Designing a minibinder against a bacterial cyclic nucleotide-binding domain

A phenylalanine on a short helix is the lone aromatic residue of this site, beside a longer helix of mostly aliphatic side chains. The target is a cyclic nucleotide-binding domain-containing protein from a candidate-phyla bacterium, and the binder has 72 residues in three helices. All structures are predicted, and each outcome comes from comparing modelled interfaces rather than from measurement.

Target: MVLPTAILEGSRVTEEIGGAATRTFQPGEVIFREGDDTQGEAYLVHEGTVEAWRRVDGADRLLNTLAKGDLLGEVALFREGPHSVTATAAEHVTLVVIPAHRLENMVRANPELAIGLIRQLARMAAGKDSAQGSGS

Starting binder: QSFSIEEAVEELAEALKSEDPEEVSRRFSAFMEELRKNLGDSDSPLVRDLIALAEFLFAVAIDAIKKKKKKQ

1. D49M+V60R+A61V+A64E alters binder residues touching the target's F78 (from D49), E104, V107 and R108 (V60), P111 (A61) and R108 (A64). With these edits, the binder is predicted to bind less tightly than the start. No reliable pose emerges, though arginine at 60 might be repelled by target R108.

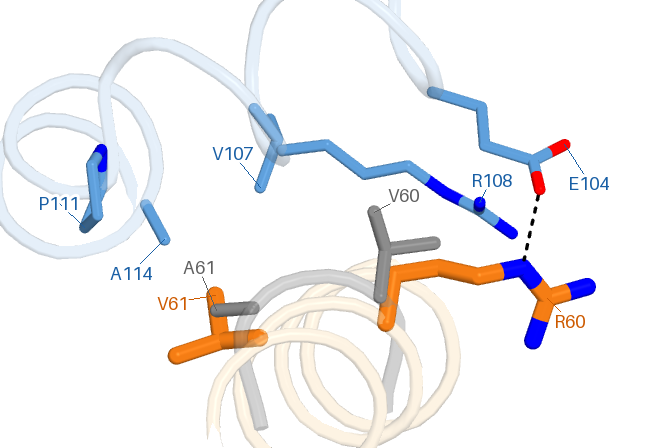
V60R and A61V near target V107, R108 and P111, with old side chains gray, new ones orange and target residues blue. In every panel, a dashed line is a polar contact in that particular model; a bond that most other predictions lack is treated as absent in the text.

2. In K17R+F31R+V47A+D63G, the binder's F31 starts against target I118 and its D63 pairs with target R108, while the other two positions only graze the target. The binder bearing them is predicted to fall far short of the start. Its placement is uncertain, but charging a hydrophobic contact and removing a salt bridge are both plausible costs.

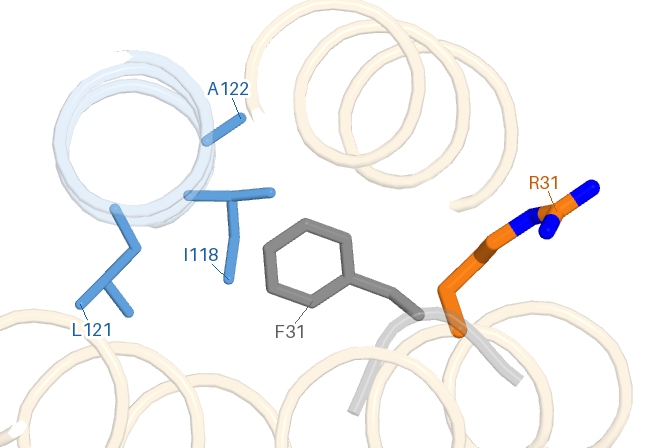
F31R near target I118, L121 and A122.

3. L46E+A64L changes residues resting on target M124 and R108, respectively. The modelled complex seems more loosely bound. Binder L64 still meets target R108, but E46 finds no stable partner, suggesting that a carboxylate replaces leucine's packing poorly.

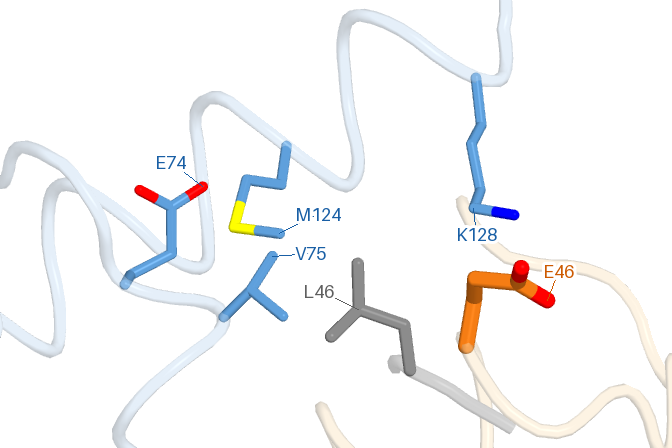
L46E near target M124 and K128.

4. P45Q+L50I+F56W+L57A reworks the third helix. Binder P45 has no regular partner, L50 touches the target's F78, L117, L121 and M124, F56 its E104, and L57 its L103 and V107. The variant's predicted engagement intensifies, making it the best design so far. Binder W56 spans target F78, E104 and V107, A57 meets target A114, I50 keeps target L121 and M124, and Q45 brushes target R79. A larger ring beside a smaller neighbour may fit better, though no edit is isolated.

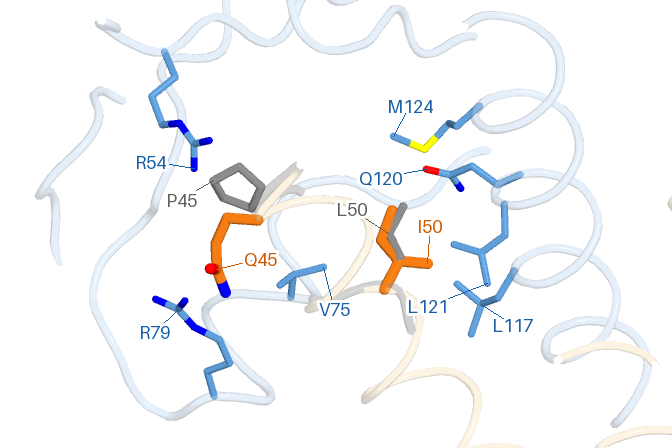
L50I and P45Q near target R79, L121 and M124.

5. I5L+V9I+L12I+A64Q changes first-helix residues lying on target I115, I118 and A122, plus the alanine beside target R108. This variant is expected to bind far less strongly than the best design so far. With no dependable pose, one can only suspect that the first helix's packing is sensitive to side-chain shape.

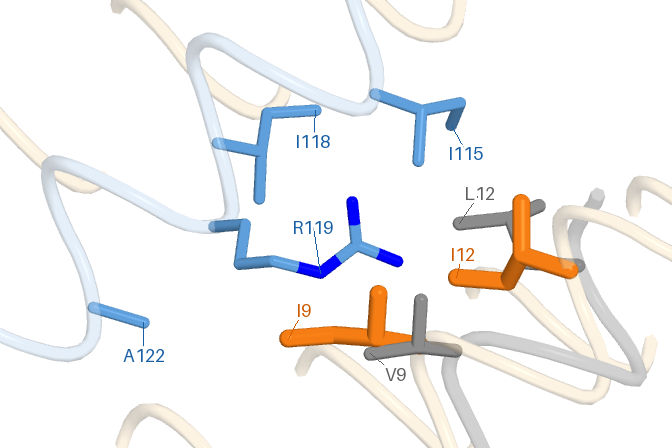
V9I and L12I near target I115, I118 and A122.

6. E6K+A61L replaces a glutamate with no lasting target contact and an alanine that just reaches target P111. With both, the binder appears in the model to bind more tightly, and they are carried forward. Binder K6 remains unpartnered, while L61 covers target P111 and A114, probably filling hydrophobic space that alanine leaves open. Binder E10 also gains a salt bridge to target R119.

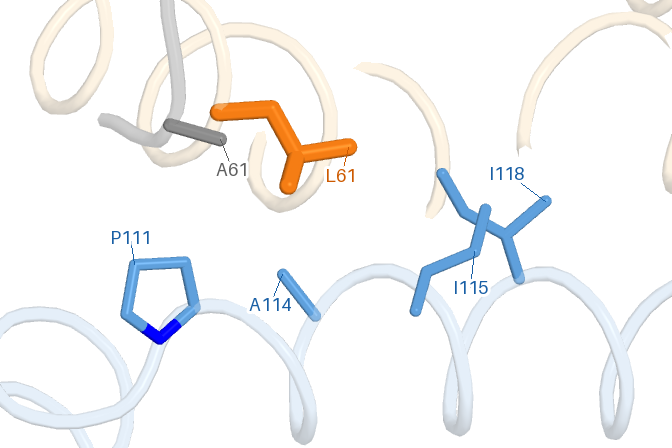
A61L near target P111 and A114.

7. L16S+N38S+L39I+V60E edits residues touching the target's I115 (from L16), A125 (N38 and L39) and V107, R108 and A114 (V60). Binder L39 also hydrogen-bonds to target K128 through backbone. The variant greatly underperforms the best design so far in prediction. Binder E60 pairs with target R108 but loses target A114, and I39 loses the hydrogen bond. The salt bridge apparently cannot offset the combined losses.

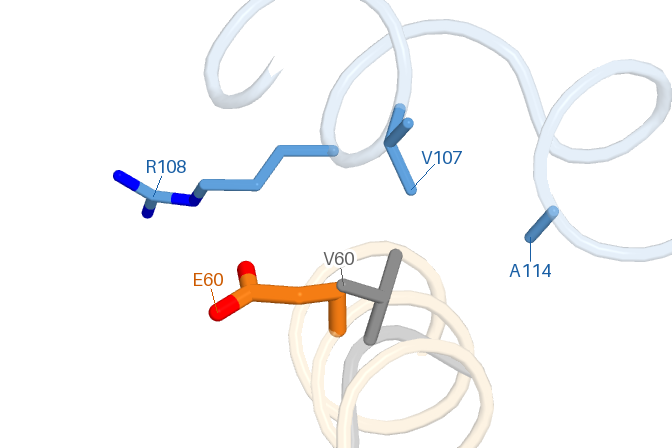
V60E near target V107, R108 and A114.

8. In I5V+L53R, binder I5 starts on target A122, and L53 among target E74, F78, L117 and L121. The modelled complex seems about as tightly bound, and neither edit is kept. Binder R53 retains those neighbours and adds a salt bridge to target E74, while V5 touches target A122 and A126. Contacts lost elsewhere, including some with target F78, may cancel the gains.

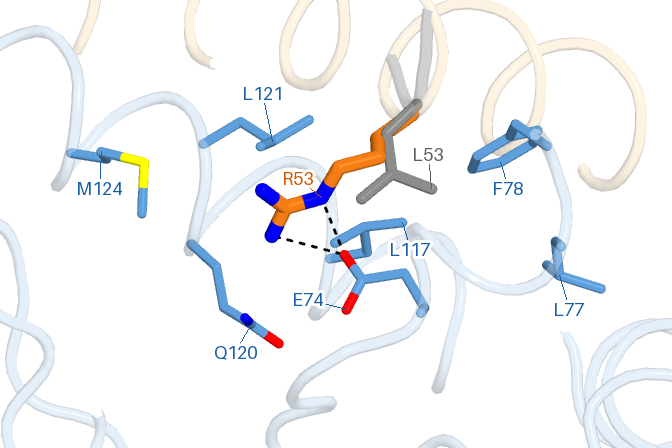
L53R near target E74, F78, L117 and L121.

9. E10W+N38I+L53V+A57R replaces the partner of target R119, a residue on target A125, the same leucine, and the alanine against target A114 and I118. Predicted engagement fades relative to the best design so far. The pose shifts, binder R57 pairs with target E74, V53 loses target L121, and W10 has no consistent contact. The lost salt bridge to target R119 or the added bulk at 57 may be responsible.

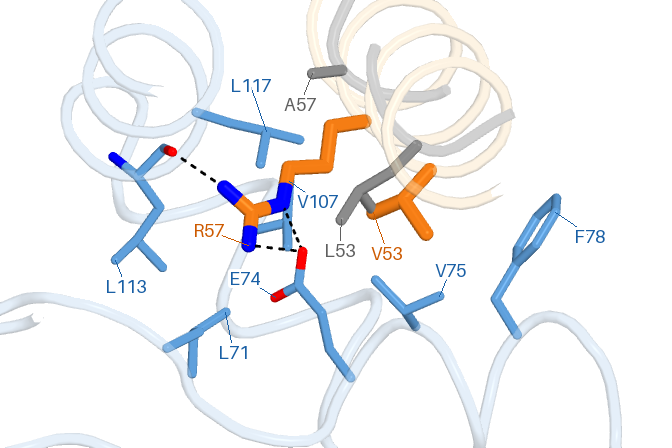
L53V and A57R near target E74, F78 and L117.

10. L53R+A64L changes the leucine between target E74 and L121 and the alanine now on target P111. The variant is predicted to bind more strongly and becomes the best design so far. Binder R53 bridges to target E74, its long stem still against target F78, L117 and L121, while L64 covers target R108 and P111. Both edits appear earlier without a gain, so their benefit seems to depend on accompanying changes.

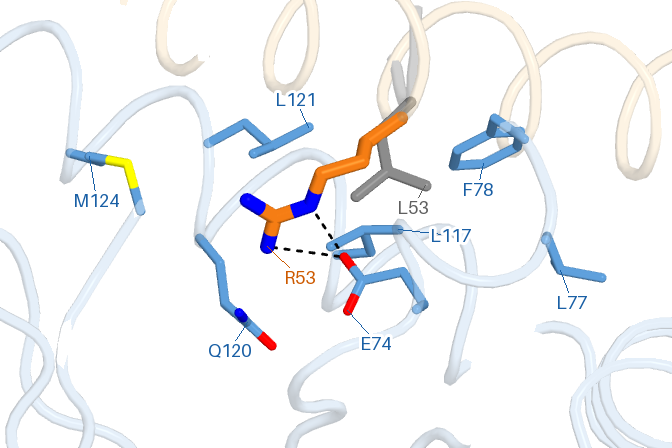
L53R near target E74, F78, L117 and L121.

11. K17R+N38S alters a lysine without a stable target partner and the asparagine on target A125. With these edits, the binder is expected to bind about as tightly, and they are set aside. Binder R17 stays free, while S38 keeps target A125 and hydrogen-bonds to target D129. These peripheral positions seem to tolerate conservative changes.

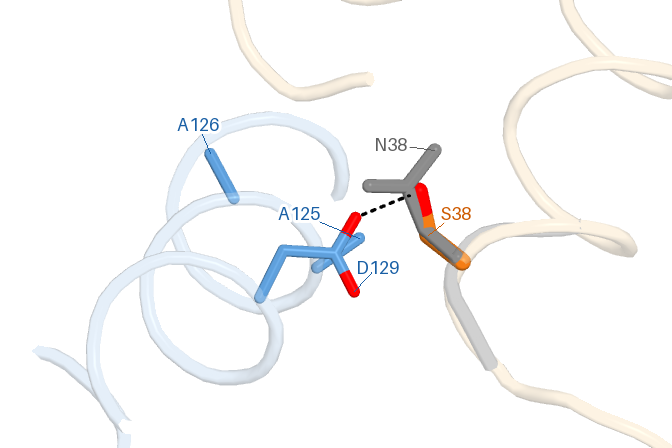
N38S near target A125 and D129.

12. V9N+E10A+A57Q+L64Y edits residues touching the target's I118, R119 and A122 (from V9), R119 (E10), A114 and I118 (A57), and R108 and P111 (L64). The binder bearing them is predicted to fall far below the best design so far. No trustworthy pose results, but polar amides plausibly suit target I118 poorly, and alanine cannot keep the salt bridge.

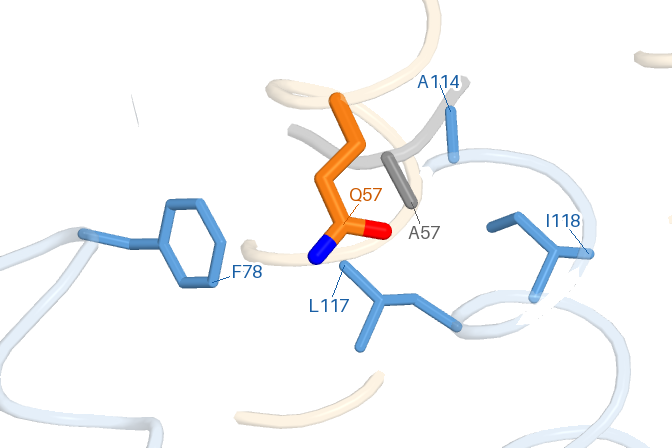
A57Q near target A114, L117 and I118.

13. N38R+V60Q replaces residues lying on target A125 and on target E104 and R108, respectively. The modelled complex seems much more loosely bound. The pose moves, both new side chains only skim the target, and binder L46 leaves target R54 and L63. Long polar side chains may seat poorly at one or both positions.

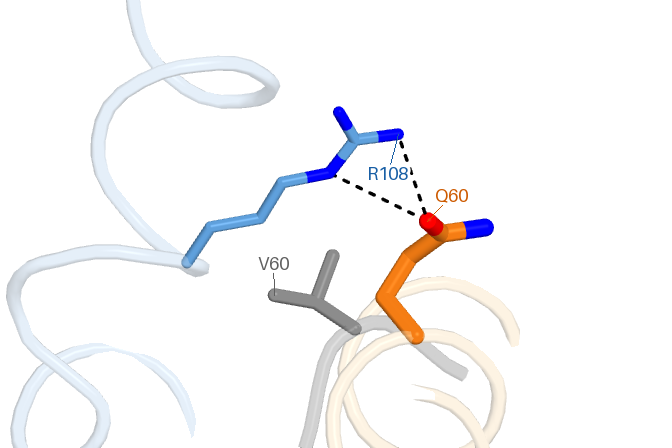
V60Q near target R108.

14. A54P+V60A+L61F+L64F changes an alanine grazing target L121 and residues covering the target's E104 and R108 (V60), A114 and I115 (L61), and R108 and P111 (L64). Predicted engagement fades sharply. The binding geometry is unresolved, but proline could disrupt the third helix, and the rings could crowd its end.

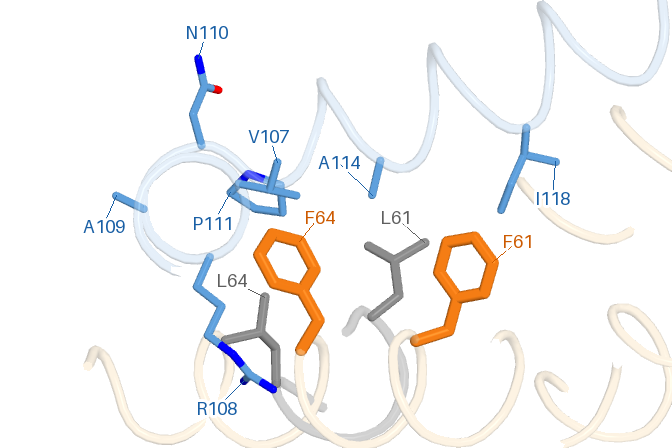
L61F and L64F near target R108, P111 and A114.

15. I5V+R53H+A57L+L61S edits the contact with target A122, the partner of target E74, and two residues on target A114. This variant is expected to bind far less strongly than the best design so far. Binder H53 loses the salt bridge and target L117, and S61 scarcely reaches target A114. These losses probably outweigh binder L57's added contact with target L117.

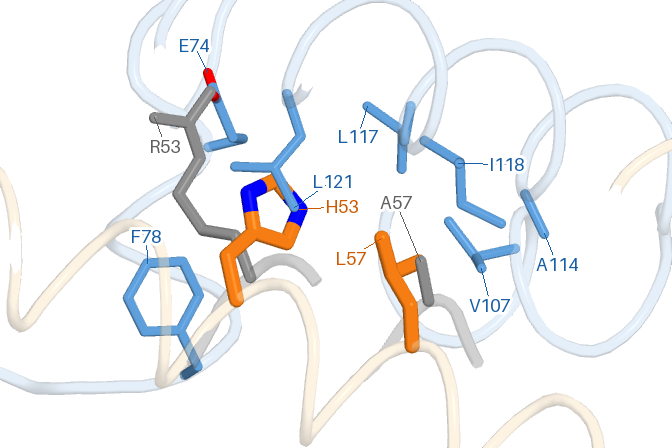
R53H and A57L near target E74, A114 and L117.

16. V9M+F31K+S44G+D63E alters two residues on target I118 and A122, a loop serine brushing target R54, and the partner of target R108. With these edits, the binder is predicted to bind much less tightly. The model offers no firm pose, but as in trial 2, a positive charge at 31 may be ill suited to the hydrophobic surface.

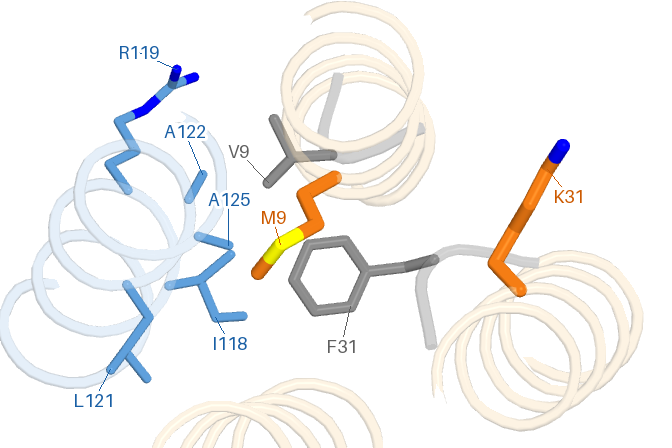
V9M and F31K near target I118, L121 and A122.

The best design overall comes from trial 10 and carries E6K+P45Q+L50I+L53R+F56W+L57A+A61L+A64L. It has a confidently modelled interface and is predicted to bind far better than the start.

Final binder: QSFSIKEAVEELAEALKSEDPEEVSRRFSAFMEELRKNLGDSDSQLVRDIIARAEWAFAVLIDLIKKKKKKQ

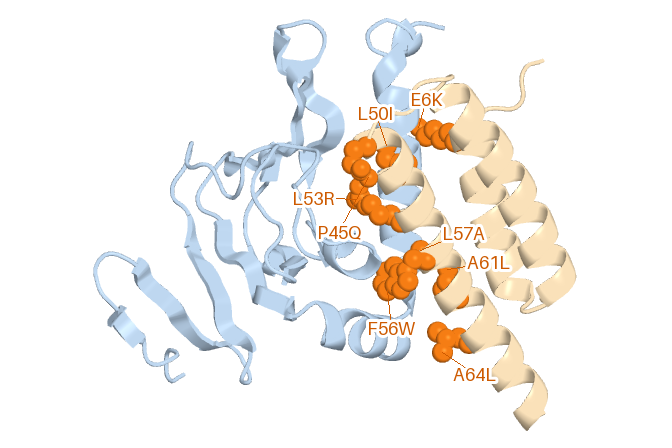
The final complex, with the target pale blue, the binder pale orange and side chains changed from the start as orange spheres.

The predictions favor a hydrophobic core with complementary charges at its rim. The binder's third helix carries most of it: tryptophan at 56 against target F78, L103 and V107, arginine at 53 reaching target E74, and a small alanine at 57. Aliphatic residues at 46, 50, 60, 61 and 64 extend the packing, while binder I5, V9, L12 and F31 cover target I118 and A122. Acidic residues at binder positions 10, 49 and 63 meet target R119, R79 and R108.

The predictions disfavor charge at binder positions 31 and 46, long polar residues at 60, bulk at 57 and proline within the third helix. These cautions rest on combined edits, so each is an inference. A new salt bridge does not guarantee a predicted gain, particularly when packing is lost with it.